# Mutating an antibody Fv against a bacterial DUF433 domain-containing protein

Target sequence: MATAIDIGTLITQSPEVCDGRPRVAGTGVTVMRIAGWHRLGSNPEEIARKTGLTLAQIHAALAYYHANQETIDSDLDHEASEYDRLANEHRPKQR

Starting Fv: VH: EVQLVQSGAEVKKPGESLKISCKGSGYTFTDAGVGWVRQMPGKGLEWMGIIRPSDSATRYSPSFQGQVTISADKSISTAYLQWSSLKASDTAMYYCARTLGRFSLTSPFAYWGQGTLVTVSS VL: QSVLTQPPSVSGAPGQRVTISCTGSSSNIGGGFEVHWYQQLPGTAPKLLIYGDEFRLSGVPDRFSGSKSGTSASLAITGLQSEDEADYYCQSYDSSLNASVFGGGTKLTVL

Structure prediction before any mutation:
Amino acid sequence: MATAIDIGTLITQSPEVCDGRPRVAGTGVTVMRIAGWHRLGSNPEEIARKTGLTLAQIHAALAYYHANQETIDSDLDHEASEYDRLANEHRPKQR
Amino acid sequence: EVQLVQSGAEVKKPGESLKISCKGSGYTFTDAGVGWVRQMPGKGLEWMGIIRPSDSATRYSPSFQGQVTISADKSISTAYLQWSSLKASDTAMYYCARTLGRFSLTSPFAYWGQGTLVTVSS
Amino acid sequence: QSVLTQPPSVSGAPGQRVTISCTGSSSNIGGGFEVHWYQQLPGTAPKLLIYGDEFRLSGVPDRFSGSKSGTSASLAITGLQSEDEADYYCQSYDSSLNASVFGGGTKLTVL
């Protein structure tokens, strides 16, 4: 019988890769990066084209993001703050 | 302002030990990783390894594993690169660099020290 | 031999477009790991230009751009200027080494 994909297997963590940040299994694409593009207004189809990932992988990452939103948003905000310090200028606004 | 200030140039003989330093300022030292990069005269950049100052977790390039020791003293916001026995082939410019944002092996090096020239010759 | 292969040199006249390639494998760029680009002016420390494949630091001219496809990444410089003459390095994580790696570097000459 055909076996359905376990969506939980599409996202993984490992301590030594991306500092244990959640990523699409088998790839270096983190949930945080996908969430960042989502926050900037990219839709799942645009993210899939950009990354070469499937819609299933992108939607799994977005589901993971929304289920863990406080933590991942905190990581994104920290990264944004560090880029602002490096550039000594404002980051582009999300609108 | 984020700055990484390295110790001064060194002239050493083969077999001598050496410890060079990289002092970070303008940020919370334990919030980012510090890496070390070798550049031999006229050559490219070589990633040597990185340390997370909060718990001293280290990772080395296989090419440098066992050749150098990377360490940090977070109480004085300083990372170190150390040789127990220098070789002439260790002659190079050594840069320290800080990761952008949270520590990760995948993070870029956003801030760089000025470099420490190490010359090893008889 | 570098894990990330860059051409040793590229050149262009002022105003032209040049590209600098960075070719890896499935254990690094091809695995979806991000590519970062650095500029090293003569006698100076490297400086970060592009992170995360395509994100330009504020203050870096918009004539610099990064892209990635398959196992390769590319840095493009349009409207080439004499101040762009420098060495350029790509960087990525390699899962088989469990370490970061730089490309071999590319010397850009502005004619």

The Fv spans target loops around Val17 and Gly28 and a helical surface bearing Glu82, Tyr83 and Leu86. Binder residues are marked HC (heavy chain) or LC (light chain), and unmarked residues are the target's. Numbering is sequential along each chain. Every structure, gain, loss and tie here is a computational estimate, not a measurement.

## Step 1: HC Ala32Tyr

HC Ala32, in CDR-H1, has no steady target contact. The tyrosine variant is predicted to bind more avidly than the start and becomes the running best. Tyrosine packs against and hydrogen-bonds to His78 and Glu82, apparently spanning a gap alanine cannot.

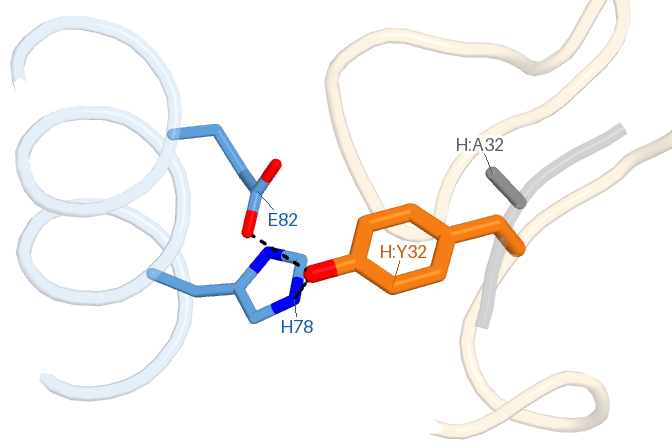
HC Ala32Tyr near His78 and Glu82, with the old side chain gray, the new orange and target residues blue. Only one of the repeated predictions is pictured each time, with dashes for its possible hydrogen bonds; only those that persist from model to model count as bonds in the text.

## Step 2: HC Phe103His

HC Phe103, in CDR-H3, rests against Asp19, Arg21 and Asp75. Predicted binding with histidine is about the same, so phenylalanine stays. Histidine still meets Arg21 and hydrogen-bonds to Asp75, perhaps offsetting lost packing.

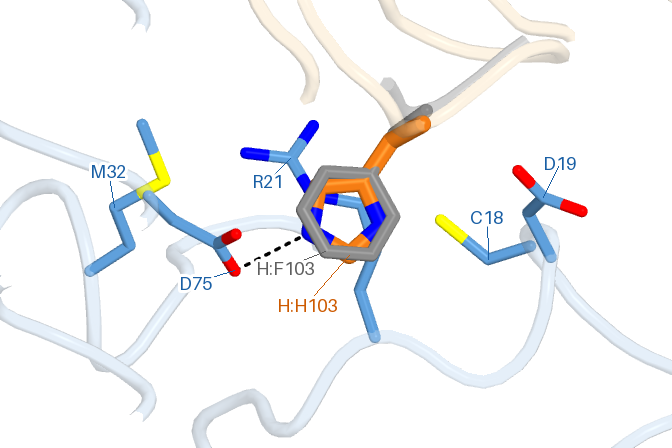
HC Phe103His with Asp19, Arg21 and Asp75.

## Step 3: LC Phe33Gln

LC Phe33, in CDR-L1, covers Val17, Cys18 and Gly28. The computed verdict on glutamine is sharply worsened binding. No reliable pose emerges, but a flexible, polar side chain probably suits this nonpolar patch poorly.

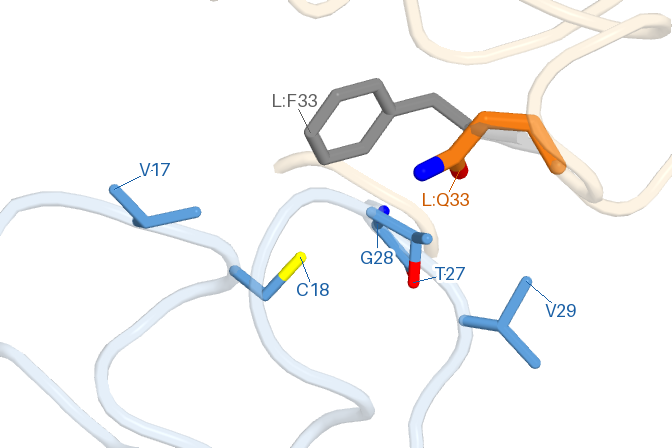
LC Phe33Gln with Val17, Cys18 and Gly28.

## Step 4: HC Leu100Phe, HC Arg102Ile, HC Phe103Tyr

In CDR-H3, HC Leu100 touches Glu79 and Glu82, HC Arg102 salt-bridges Asp75, and HC Phe103 meets Asp19, Arg21 and Asp75. This variant is expected to bind about as well as the running best, which stands. Phenylalanine adds Tyr83, isoleucine grazes Asp19 and tyrosine moves to Glu16, so new packing may balance the lost salt bridge.

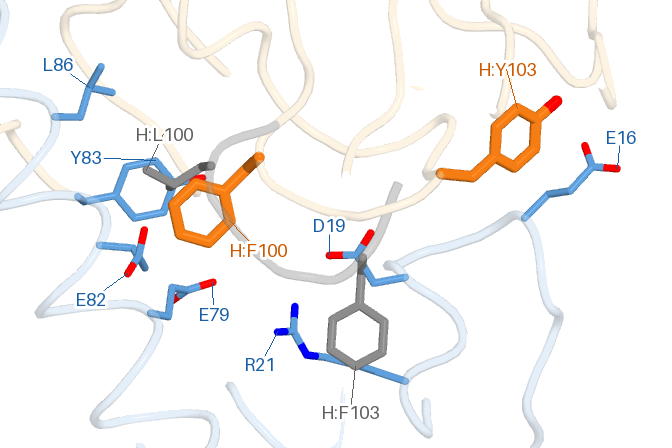
HC Leu100Phe and HC Phe103Tyr with Glu16, Glu82 and Tyr83.

## Step 5: HC Leu100Phe

HC Leu100, against Glu79 and Glu82, now changes alone. Modelled binding is essentially unchanged, and leucine stays. The ring reaches Tyr83 and Leu86 but leaves Glu79, while HC Tyr32 loses His78, suggesting an even trade.

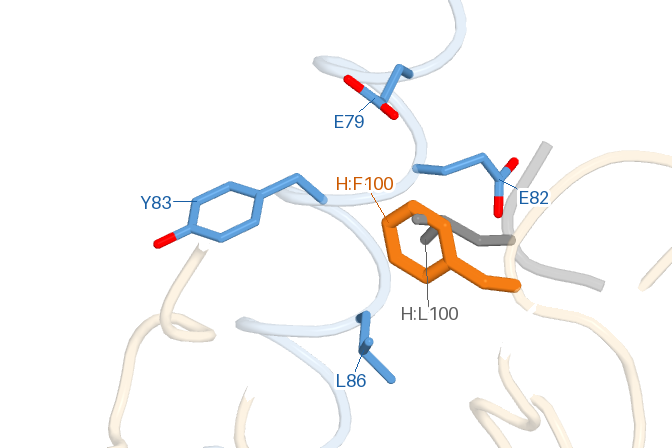
HC Leu100Phe with Glu82, Tyr83 and Leu86.

## Step 6: HC Arg98Tyr, LC Glu34Trp, LC Ser58Met

HC Arg98 salt-bridges Glu82, LC Glu34 salt-bridges Arg33, and LC Ser58 touches Tyr83. The predicted verdict is greatly worsened binding. The complex cannot be modelled confidently; replacing paired charges with bulky rings is a plausible cause.

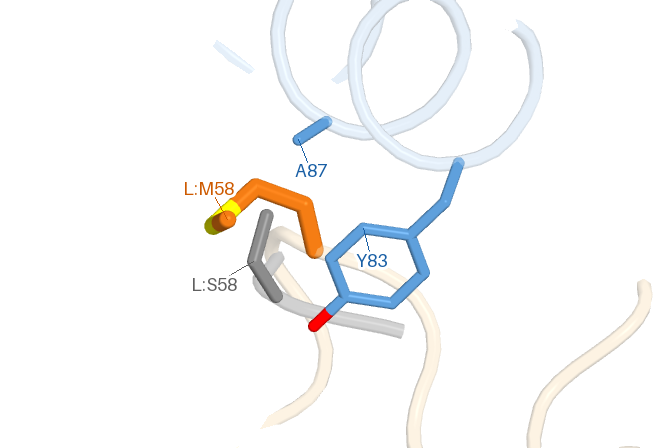
LC Ser58Met, laid onto the earlier pose, with Tyr83 and Ala87.

## Step 7: HC Leu100Ile, HC Arg102His, HC Leu105Val, LC Gly32Glu

HC Leu100 meets Glu79 and Glu82, and HC Arg102 meets Asp75 and His78. HC Leu105 brushes Glu16, as LC Gly32 does Gly28 and Val29. This variant is predicted to bind far less avidly than the running best. Its placement is uncertain, so contacts cannot explain the drop.

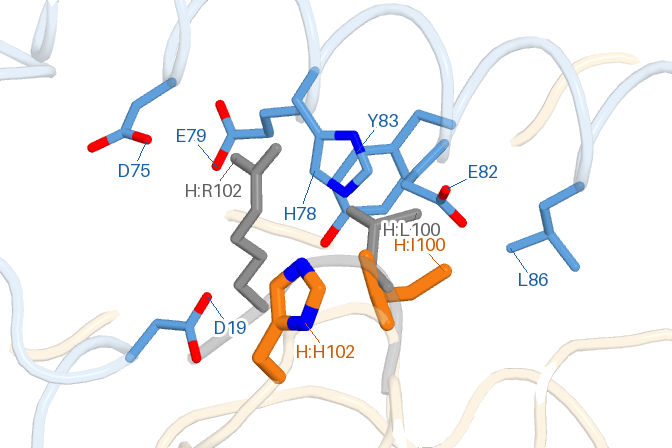
HC Leu100Ile and HC Arg102His with Asp75, His78 and Glu82.

## Step 8: HC Ser104Ala, LC Phe55Asp, LC Ser58Asp

HC Ser104 has a backbone hydrogen bond to Asp19; in CDR-L2, LC Phe55 leans on Arg33 and LC Ser58 on Tyr83. Expected binding after these mutations is much weaker, with no dependable pose. Added carboxylates may be poorly tolerated near the acidic helix.

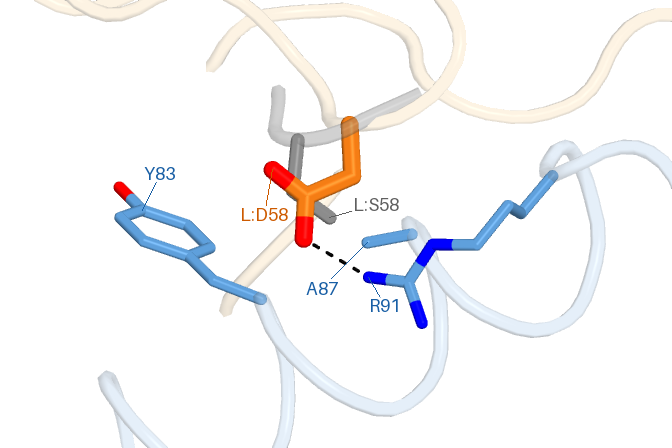
LC Ser58Asp with Tyr83, Ala87 and Arg91.

## Step 9: HC Arg102Leu, LC Gly31Arg, LC Tyr51Asp, LC Leu57Ile

HC Arg102 pairs with Asp75, LC Gly31 bonds to Gly28's backbone, and framework LC Tyr51 joins LC Leu57 against Tyr83. The computed verdict is heavily worsened binding. The pose is unresolved; swapping a ring for an acid beside Glu79 at LC position 51 is one suspect.

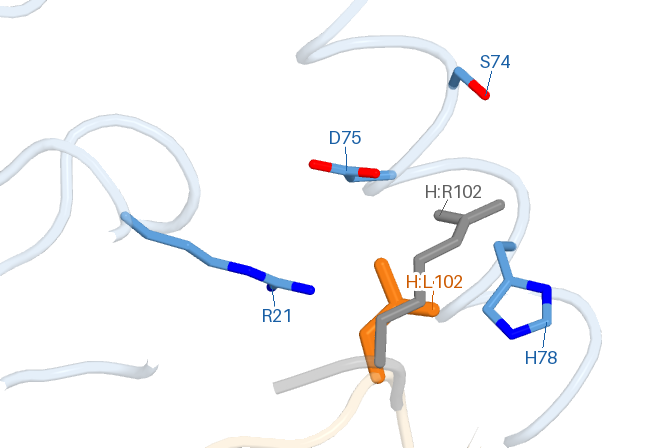
HC Arg102Leu with Asp75 and His78.

## Step 10: HC Phe103Ser

Serine replaces HC Phe103, which contacts Asp19, Arg21 and Asp75. The variant is expected to bind less avidly than the running best. Serine only skims Asp19. Since histidine is tolerated, ring-sized bulk seems useful here.

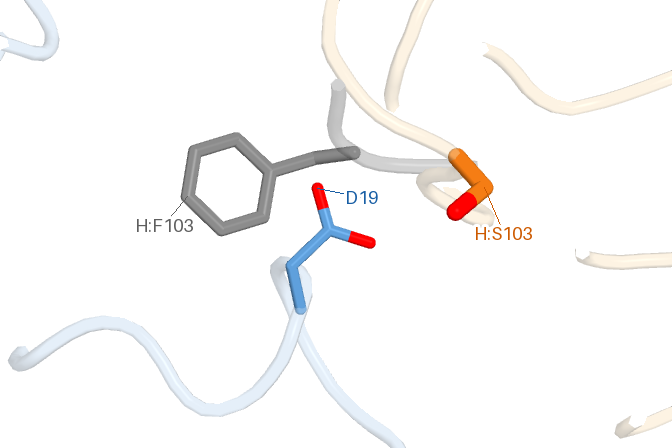
HC Phe103Ser with Asp19, the old binder laid onto the new pose.

## Step 11: HC Phe103His, LC Gly31Asp, LC Arg56Tyr, LC Tyr93Val

HC Phe103 lies against Asp19, Arg21 and Asp75, and LC Tyr93 against Val17. The LC Gly31 and LC Arg56 backbones bond to Gly28 and Tyr83, respectively. Predicted binding afterward is about the same, and the running best stands. The pose shifts: LC Tyr56 reaches Arg33, Gly36 and Leu76, possibly compensating as valine loses contact and histidine merely grazes Asp19.

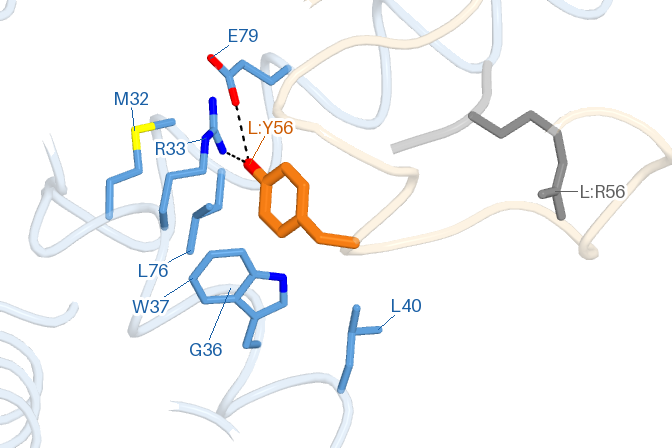
LC Arg56Tyr with Arg33, Gly36 and Leu76, the old binder laid onto the new pose.

## Step 12: HC Leu100Phe, LC Glu54Asp, LC Phe55Ile

HC Leu100 touches Glu79 and Glu82, LC Glu54 salt-bridges Lys50, and LC Phe55 meets Arg33. The modelled verdict is improved binding, and all three mutations carry forward.

HC Phe100 spans Glu79, Glu82, Tyr83 and Leu86, LC Asp54 keeps the salt bridge, and LC Ile55 settles against Tyr83. Fuller packing around Tyr83 may explain the gain. HC Leu100Phe alone is neutral, so the LC changes probably contribute.

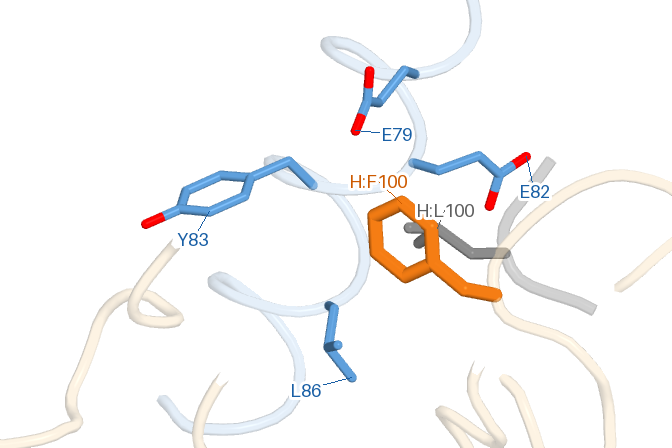
HC Leu100Phe with Glu79, Glu82, Tyr83 and Leu86.

## Step 13: HC Thr106Met

HC Thr106, in CDR-H3, touches Cys18 and hydrogen-bonds to its backbone. Predicted binding with methionine is stronger, making this the running best. The longer, nonpolar side chain covers Val17 and Cys18, while HC Arg52 gains a salt bridge to Asp19. Both may help.

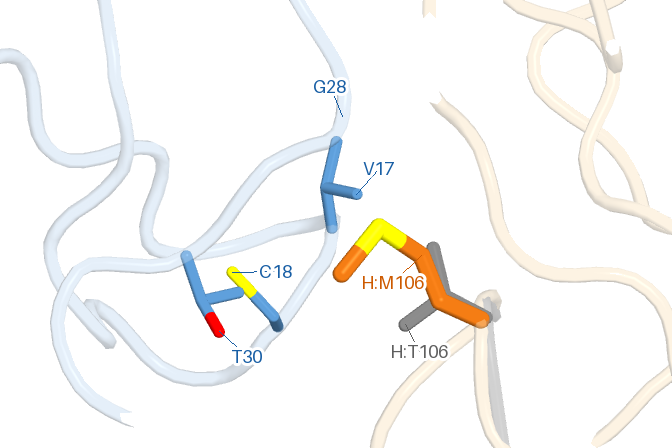
HC Thr106Met with Val17 and Cys18.

## Step 14: HC Met106Thr, HC Ser107Gly, LC Tyr93Phe, LC Asn98Leu

HC Met106 covers Val17 and Cys18, while HC Ser107 lacks steady contact. In CDR-L3, LC Tyr93 rests on Val17 and LC Asn98 brushes it. This variant is predicted to bind more avidly than the running best and replaces it.

The restored HC Thr106 now hydrogen-bonds to Asp19, as do HC Ser104 and the HC Leu105 backbone. LC Phe93 retains Val17, and LC Leu98 meets Glu16. Glycine might let CDR-H3 curl around Asp19, though no mutation is isolated.

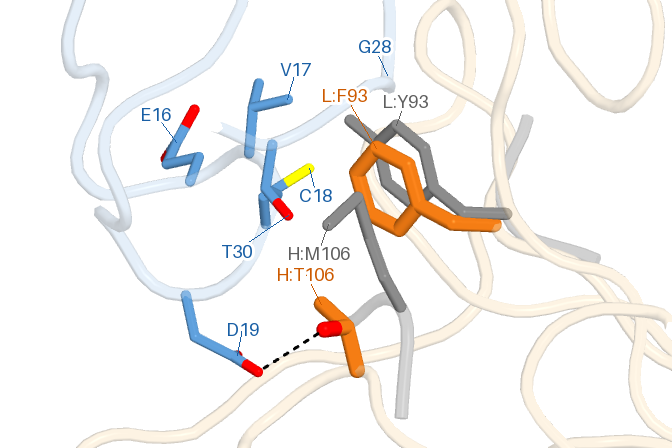
HC Met106Thr and LC Tyr93Phe with Val17, Cys18 and Asp19.

## Step 15: LC Phe93Ile

LC Phe93 sits against Val17. Computed binding with isoleucine is weaker. It makes no lasting contact, suggesting this pose needs a ring's reach. Valine also loses contact in step 11, where other changes may compensate.

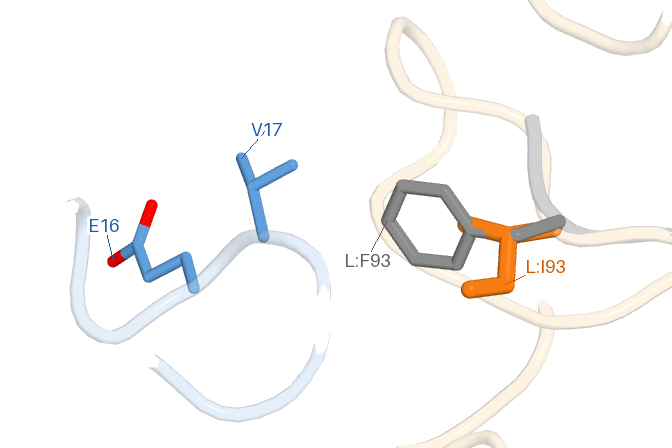
LC Phe93Ile with Glu16 and Val17.

## Step 16: HC Arg102Gln

HC Arg102 now touches and hydrogen-bonds to His78. The predicted verdict on glutamine is roughly steady binding, so arginine stays. Glutamine preserves the packing, implying that positive charge is dispensable here.

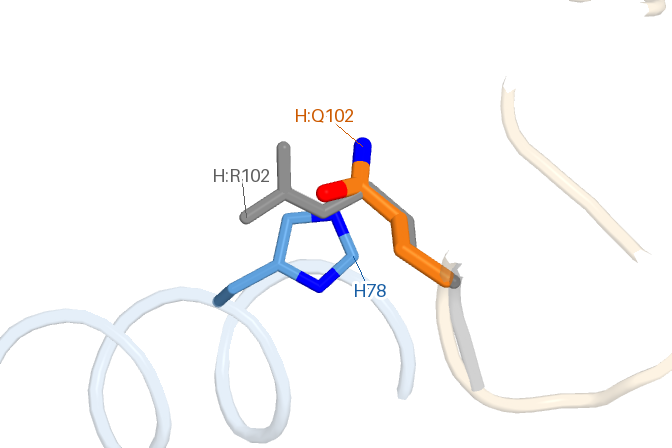
HC Arg102Gln with His78.

## Step 17: HC Arg102Tyr, HC Leu105His, LC Leu57Met

HC Arg102 engages His78, the HC Leu105 backbone bonds to Asp19, and LC Leu57 covers Tyr83 and Leu86. This variant is expected to bind less avidly than the running best. Tyrosine keeps His78 and histidine bonds to Asp19, but HC Thr106 releases Asp19 and methionine misses Tyr83. Either loss could matter.

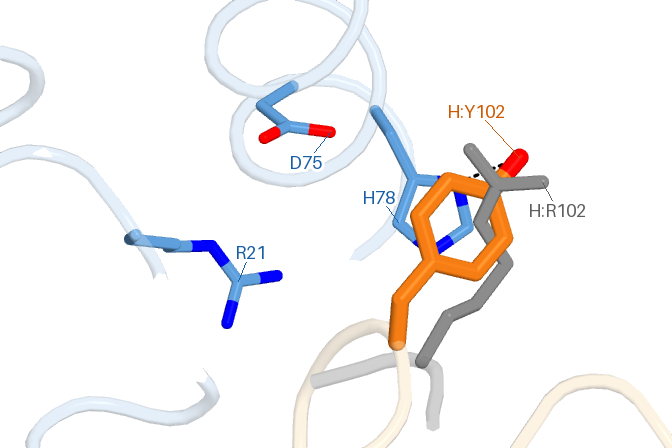
HC Arg102Tyr with Arg21, Asp75 and His78.

## Step 18: HC Ser104Lys, HC Tyr111Trp, LC Gly31Phe, LC Phe33Trp

HC Ser104 hydrogen-bonds to Asp19, HC Tyr111 to Glu89 and LC Gly31 to Gly28, while LC Phe33 covers the Val17 patch. Expected binding after these enlargements is far weaker. The new rings all make contact and lysine meets Arg21, but the serine and tyrosine hydrogen bonds vanish. Extra bulk apparently cannot replace them.

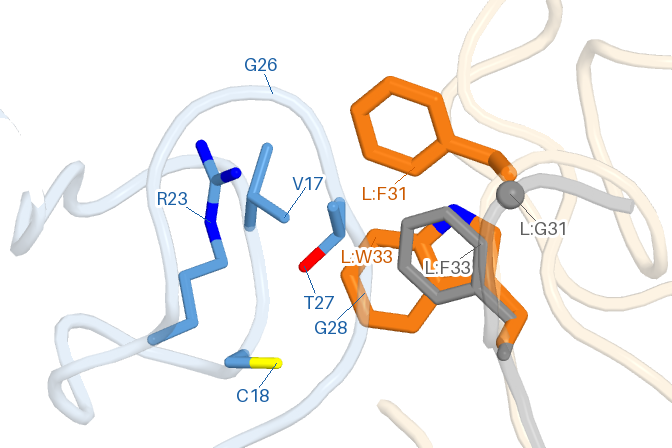
LC Phe33Trp and LC Gly31Phe with Val17, Thr27 and Gly28.

## The resulting design

The overall best comes from step 14 and is predicted to bind far better than the start. It carries HC Ala32Tyr, HC Leu100Phe, HC Ser107Gly, LC Glu54Asp, LC Phe55Ile, LC Tyr93Phe and LC Asn98Leu.

Final Fv: VH: EVQLVQSGAEVKKPGESLKISCKGSGYTFTDYGVGWVRQMPGKGLEWMGIIRPSDSATRYSPSFQGQVTISADKSISTAYLQWSSLKASDTAMYYCARTFGRFSLTGPFAYWGQGTLVTVSS VL: QSVLTQPPSVSGAPGQRVTISCTGSSSNIGGGFEVHWYQQLPGTAPKLLIYGDDIRLSGVPDRFSGSKSGTSASLAITGLQSEDEADYYCQSFDSSLLASVFGGGTKLTVL

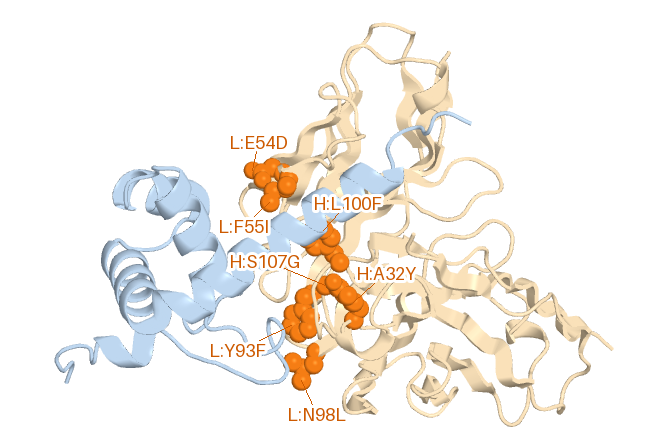
The final complex, target pale blue and binder pale orange, with changed side chains as orange spheres.

## What this target wants

On the helical surface, the predictions favor a hydrogen-bonding ring, HC Tyr32, at His78 and Glu82, with HC Phe100, LC Tyr51, LC Ile55 and LC Leu57 packed around Tyr83. On the loops, they favor LC Phe33 and LC Phe93 against Val17, and small hydroxyl donors, HC Ser104 and HC Thr106, at Asp19. Complementary charges complete the interface: HC Arg98 with Glu82, LC Glu34 with Arg33, and LC Asp54 with Lys50.

The predictions disfavor losing the rings at LC 33, LC 93 and HC 103. Less certainly, since these mutations come in groups, they disfavor removing those charge pairs, adding acids near Tyr83 and enlarging several contact residues at once.